The target was an ASCH domain-containing protein from Mycobacteriaceae.

Target sequence: MRSSSGLRSPFPRDADGGRPPDHGAEPAGRSVGPRGLIVRDPYASKLLNGEKIWEIRGRPTQIRGPVVIVKQGTGKAYGIANLVRVLGPLDLDDLVTSPEVPPEERDELRRDGLPYLKTYAYVFTSPQWFEHPMSYRHPNGAVTWVRLPDLDLDDVEWLRS

Starting minibinder sequence: MKGREIEDILEYFSEEFIFRMDVALDVLLLGGKADVEDAKEVFREVLDMSEERIDKLLRLYFDDYDEKKKEILEKFERFINQ

Predicted structure:
Amino acid sequence: MRSSSGLRSPFPRDADGGRPPDHGAEPAGRSVGPRGLIVRDPYASKLLNGEKIWEIRGRPTQIRGPVVIVKQGTGKAYGIANLVRVLGPLDLDDLVTSPEVPPEERDELRRDGLPYLKTYAYVFTSPQWFEHPMSYRHPNGAVTWVRLPDLDLDDVEWLRS
Amino acid sequence: MKGREIEDILEYFSEEFIFRMDVALDVLLLGGKADVEDAKEVFREVLDMSEERIDKLLRLYFDDYDEKKKEILEKFERFINQ
């Protein structure tokens, strides 16, 4: 699966605190931890740098709001972005003419065609790197979405932008 | 489907259910291995809903749902029973 994205800094705070919105204390169960999206480099880095706004996937999602970005194969989470919309199905022309898709990825799409039978863009805004990557326990065989119950967004340090 | 209509439908489903549904669809459609039994349980929960509720939920995930409803529901049933 090819992943692609590019987004701006997430969740600005008053006085440049940089802390994402918080929905209060964690509930008693572990199932409500932050949601992580597994993304391959270089697309994960381009998403967090704000260069890639559309992450390209083969089906729509109804997940919205803060999404932690996990780099595939690293066992670590690198930052967060806000999933605000899903577009699709899109055709090749929609993708290769979109500035929300990085130039290198547009060239790949022109060369290789659509990566999925039905292609969707997850639209991210407000990307922000963590100051330091944060380890998590990767469930064996998870390929797209993971819960991150041990990650406390109130305790993360944000990379200055 | 319009964003307001989608939001109205999503009020009937918890954030945790939506997450589980999204994971289950990735397992079904992309072959993920980690969450197969959880995905079966999600699809059992979906098939246990009223037809109106099933239709509203699945239209969010399948743009051709109205044309392929029987095929989609049969795919859920087959997955549960494997």

All structures and effects on binding were computed rather than measured.

The first mutant of the starting design, which served as the initial template, changed Tyr61 to Arg in helix 3, where the tyrosine had packed against target Gln62. The edit was predicted to be strongly deleterious. No reliable binding pose emerged, perhaps because a flat packing surface had given way to a positive charge facing an arginine-rich site.

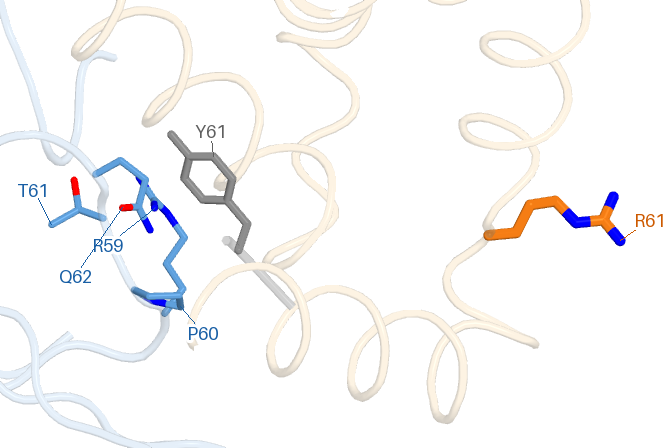
Binder Tyr61 to Arg beside target Arg59 through Gln62, with the old side chain gray, the new one orange and target residues blue. Only one of the repeated predictions is pictured each time, with dashes for its possible hydrogen bonds; only those that persist from model to model count as bonds in the text.

Asp22 to Trp in helix 1 was paired with Leu60 to Gln in helix 3. Asp22 had formed a salt bridge with target Arg59, hydrogen-bonded to target Arg59, Thr61 and Gln62, and touched target Ile63. Leu60 had met target Gln62 through packing and a backbone hydrogen bond. The prediction was strongly deleterious, with no dependable pose. An indole may have been too bulky for this polar loop, though the edits were not separated.

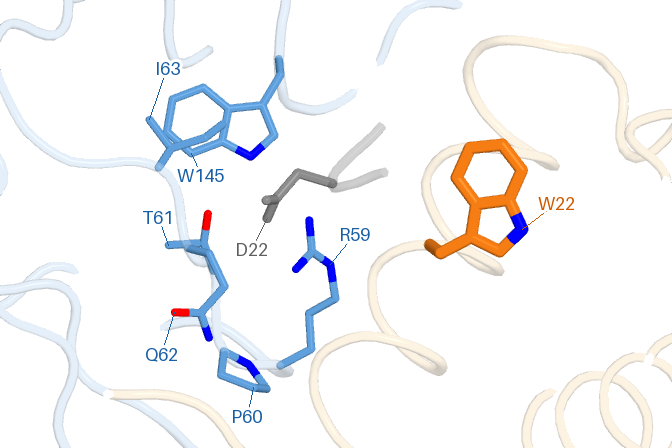
Binder Asp22 to Trp, with target Arg59 through Ile63 and Trp145.

Another mutant combined Asp22 to Asn, facing the same target loop, with Lys33 to His, at a binder loop position that had grazed target Gly141. This pair was predicted to be highly deleterious, and the binder could not be placed with confidence. Asparagine kept aspartate's size without its charge, a plausible cause that this mutant alone could not establish.

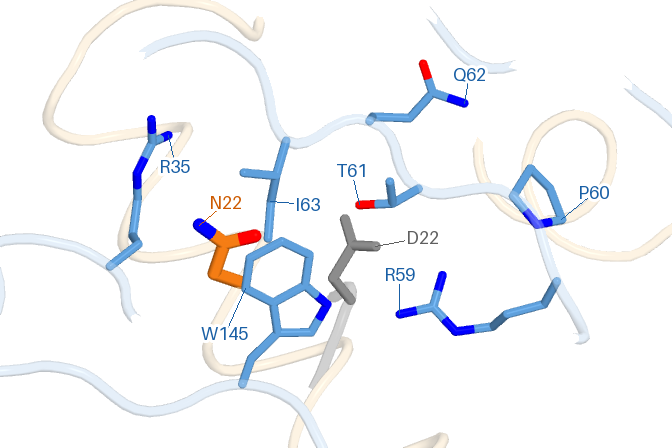
Binder Asp22 to Asn, with target Arg35, Arg59 through Ile63 and Trp145.

Asp26 to Trp replaced a helix 1 residue that had formed a salt bridge with target Arg59 and rested against target Thr144. A severely deleterious effect was predicted. No credible pose remained, and either the lost charge pair or the added bulk could have been responsible.

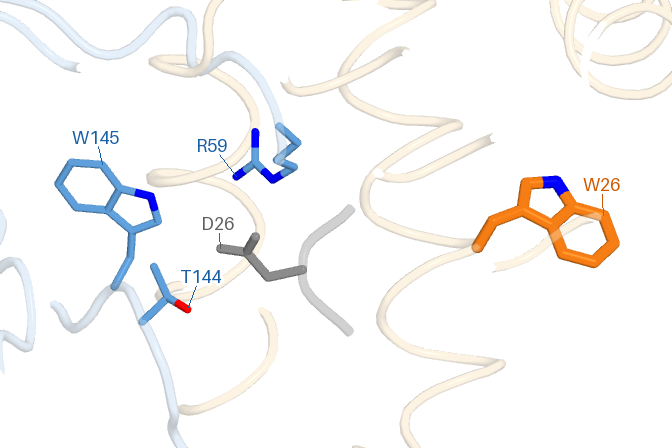
Binder Asp26 to Trp, with target Arg59, Thr144 and Trp145.

In the loop after helix 3, Asp63 to Gly altered a salt-bridge partner of target Lys118. It was predicted to be strongly deleterious. Glycine made no lasting contact, the binder shifted, and its Asp26 stopped packing against target Thr144. The loop probably needed a side chain able to engage Lys118, and glycine may also have loosened it.

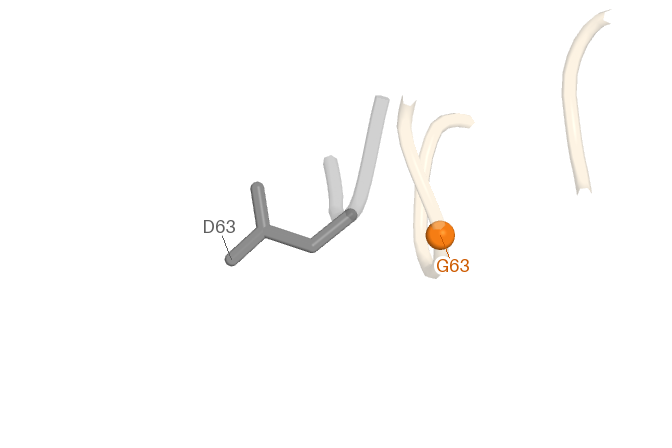
Binder Asp63 to Gly in close-up.

Ala34 to Ile changed a binder loop residue that had lain against target Gly141 and Ala142. Here the predicted effect was highly deleterious. The mutant had no trustworthy pose, suggesting too little room for a branched side chain so close to the target backbone.

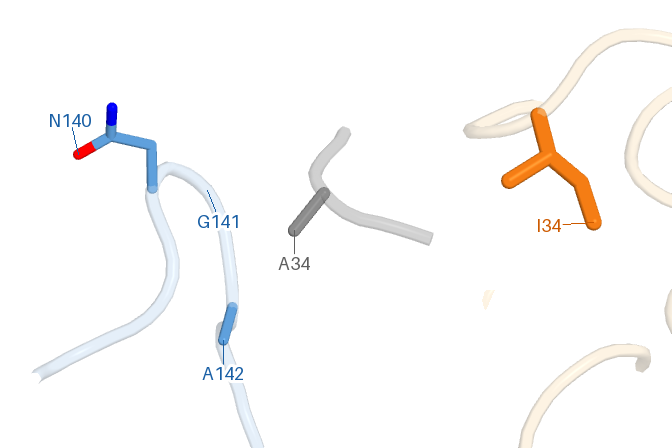
Binder Ala34 to Ile, with target Asn140, Gly141 and Ala142.

Asp22 to Gln, made alone, revisited the residue bonded to target Arg59, Thr61 and Gln62. The edit was predicted to be deleterious. Glutamine hydrogen-bonded to target Thr61 and packed against target Thr61, Ile63 and Trp145. The shifted binder gained N-terminal contacts, but lost both salt bridges to target Arg59, the packing of its Asp26 and the backbone bond of its Leu60. A neutral amide likely suited this basic patch less well than a carboxylate.

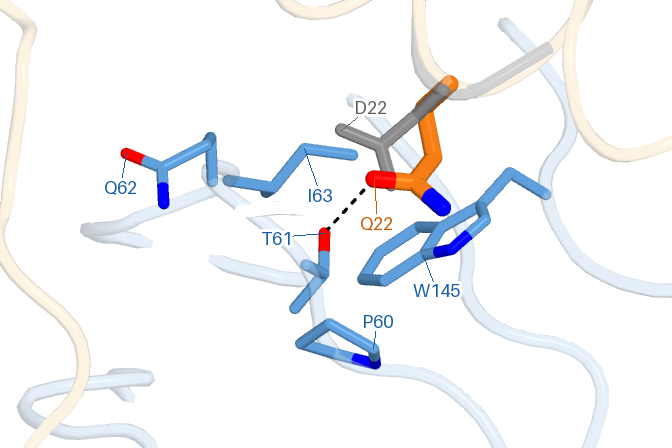
Binder Asp22 to Gln, with target Pro60 through Ile63 and Trp145.

Two loop edits came together, Leu10 to Lys and Gly32 to Ser. Leu10 had only brushed target Gln62, as Gly32 had target Gly141 and Val143. The combination was predicted to be beneficial and became the template. Lys10 packed against target Arg64, while Ser32 hydrogen-bonded to the backbone of target Gly141 and touched target Val143. As the pose moved, binder Arg4 made a backbone bond with target Gly88, binder Glu5 reached target Arg85 and Leu87, and binder Ala34 left target Gly141. The broader interface may explain the gain, which could not be assigned to either edit.

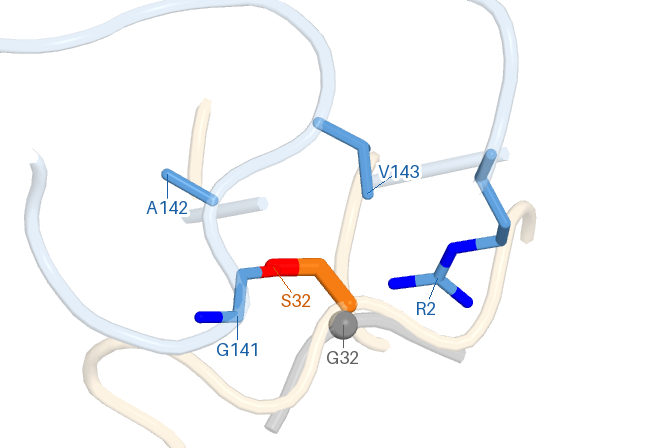
Binder Gly32 to Ser, with target Gly141, Ala142 and Val143.

Lys33 to His was then made alone, in a template where Lys33 shared a backbone hydrogen bond with target Gly141. The prediction was neutral, and lysine stayed. Histidine kept that bond and added packing against target Asn140 and Gly141, so the backbone seemed to matter more than the side chain. This also pointed to Asn22 as the likelier problem in the earlier pairing.

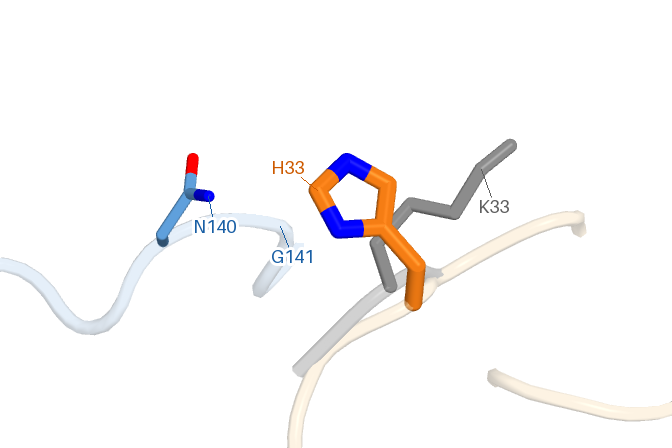
Binder Lys33 to His, with target Asn140 and Gly141.

Lys10 to Asn exchanged the loop residue lying against target Arg64. Predicted to be beneficial, it was carried into the template. Asparagine had no persistent partner, and in the adjusted pose binder Phe19 lost its contact with target Ile63. The contacts did not explain the gain, although removing a positive charge beside Arg64 may have eased repulsion.

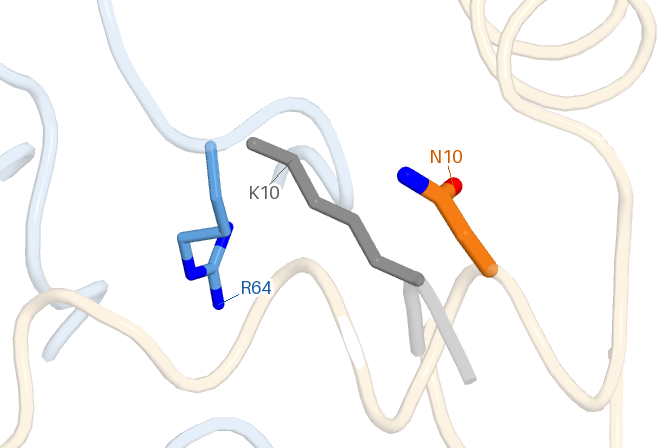
Binder Lys10 to Asn, with target Arg64.

Leu60 to Ser changed the helix 3 residue that had packed against target Gln62 and bonded to it through the backbone. A beneficial effect was predicted, and this mutant became the template. Serine hydrogen-bonded to Gln62 and still packed against it. With a shift in pose, binder Glu7, Ile9 and Asn10 also gained hydrogen bonds to that glutamine, while binder Lys33 lost its bond to target Gly141. A small polar side chain apparently let the N-terminal loop close around Gln62.

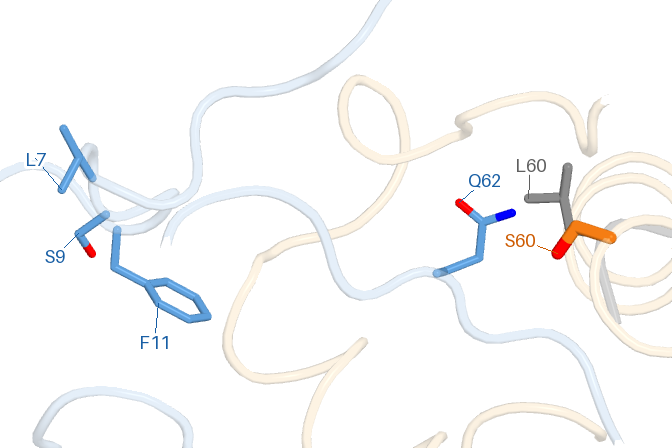
Binder Leu60 to Ser, with target Leu7, Ser9, Phe11 and Gln62.

Asp22 to Glu lengthened an acid that had been bonded to target Arg59 and Thr61 and packed against target Ile63 and Trp145. It was predicted to be neutral and was not kept. Glutamate hydrogen-bonded to target Thr61, Trp145 and the Gln62 backbone, and binder Ile6 reached target Tyr120, but binder positions 22 and 25 lost touch with target Arg59. The new contacts may have offset those losses. Set beside glutamine, this suggested that negative charge helped even without a direct salt bridge.

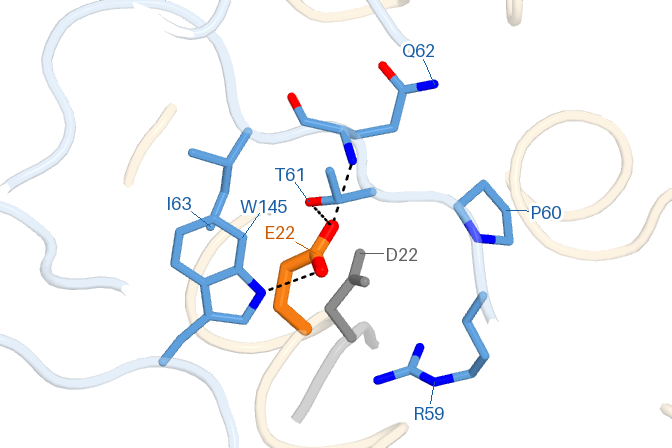
Binder Asp22 to Glu, with target Arg59 through Ile63 and Trp145.

Leu30 to Asp in helix 1 accompanied Asp63 to Ser. Leu30 had scarcely reached target Val143 and Thr144, whereas Asp63 had packed against target Pro89 and paired with target Lys118. Together the edits were predicted to be neutral, leaving the template unchanged. Asp30 formed a salt bridge with target Arg59, and Ser63 stayed against Pro89 while hydrogen-bonding to Lys118. Binder Asp26 moved its hydrogen bond from target Thr144 to the Trp145 backbone. Serine may have preserved what glycine could not, or the new salt bridge may have masked a cost.

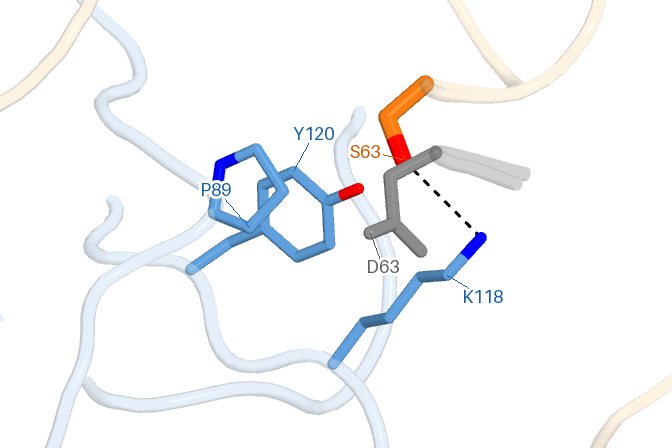
Binder Asp63 to Ser, with target Pro89, Lys118 and Tyr120.

Asp22 to Trp and Asp26 to Leu replaced both helix 1 acids paired with target Arg59. The mutant was predicted to be severely deleterious and had no convincing pose. Hydrophobic side chains presumably left that arginine without a countercharge, though each edit's share was unknown.

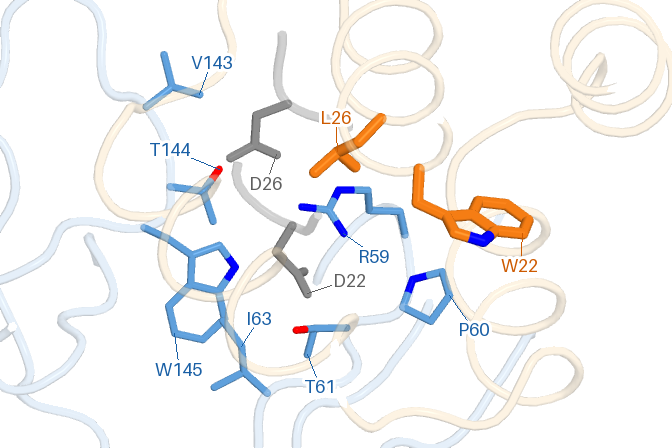
Binder Asp22 to Trp and Asp26 to Leu, with target residues including Arg59, Thr61, Thr144 and Trp145.

Glu16 to Leu altered the helix 1 residue that had formed a salt bridge with target Arg147. Its predicted effect was strongly deleterious. No reliable complex was obtained, probably because leucine could not replace a charge pair that helped position the helix.

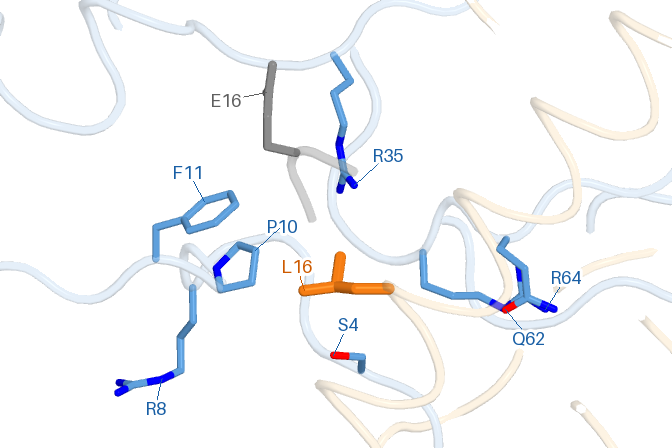
Binder Glu16 to Leu, with target residues including Arg35, Gln62 and Arg64.

The best design overall carried Leu10 to Asn, Gly32 to Ser and Leu60 to Ser, a set predicted to be strongly beneficial relative to the start.

Final sequence: MKGREIEDINEYFSEEFIFRMDVALDVLLLGSKADVEDAKEVFREVLDMSEERIDKLLRSYFDDYDEKKKEILEKFERFINQ

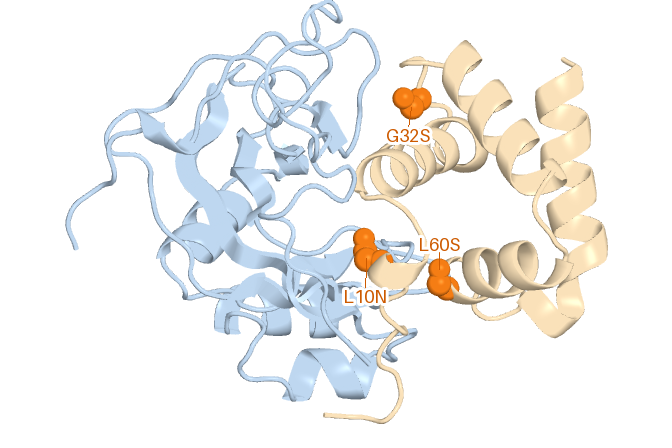
The final complex, with the target pale blue, the binder pale orange and the side chains that differ from the start as orange spheres.

Overall, the predictions favored an acidic helix 1 facing the target's arginines: binder Glu15 with Arg35, Glu16 with Arg147, and Asp22 and Asp26 with Arg59, with glutamate tolerated at 22. Binder Ile18 and Phe19, never edited, supplied hydrophobic packing, the latter against target Trp145 through Arg147. Around target Gln62, the preferred binder residues were a neutral polar Asn10, a small Ser60 and an aromatic Tyr61. Small side chains at binder positions 32 and 34 fitted the target's Gly141 loop, while binder Asp63 and Asp64 engaged target Lys118. The predictions argued against replacing the acids at 16, 22 or 26 with uncharged or bulky residues, and against isoleucine at 34, arginine at 61 and glycine at 63.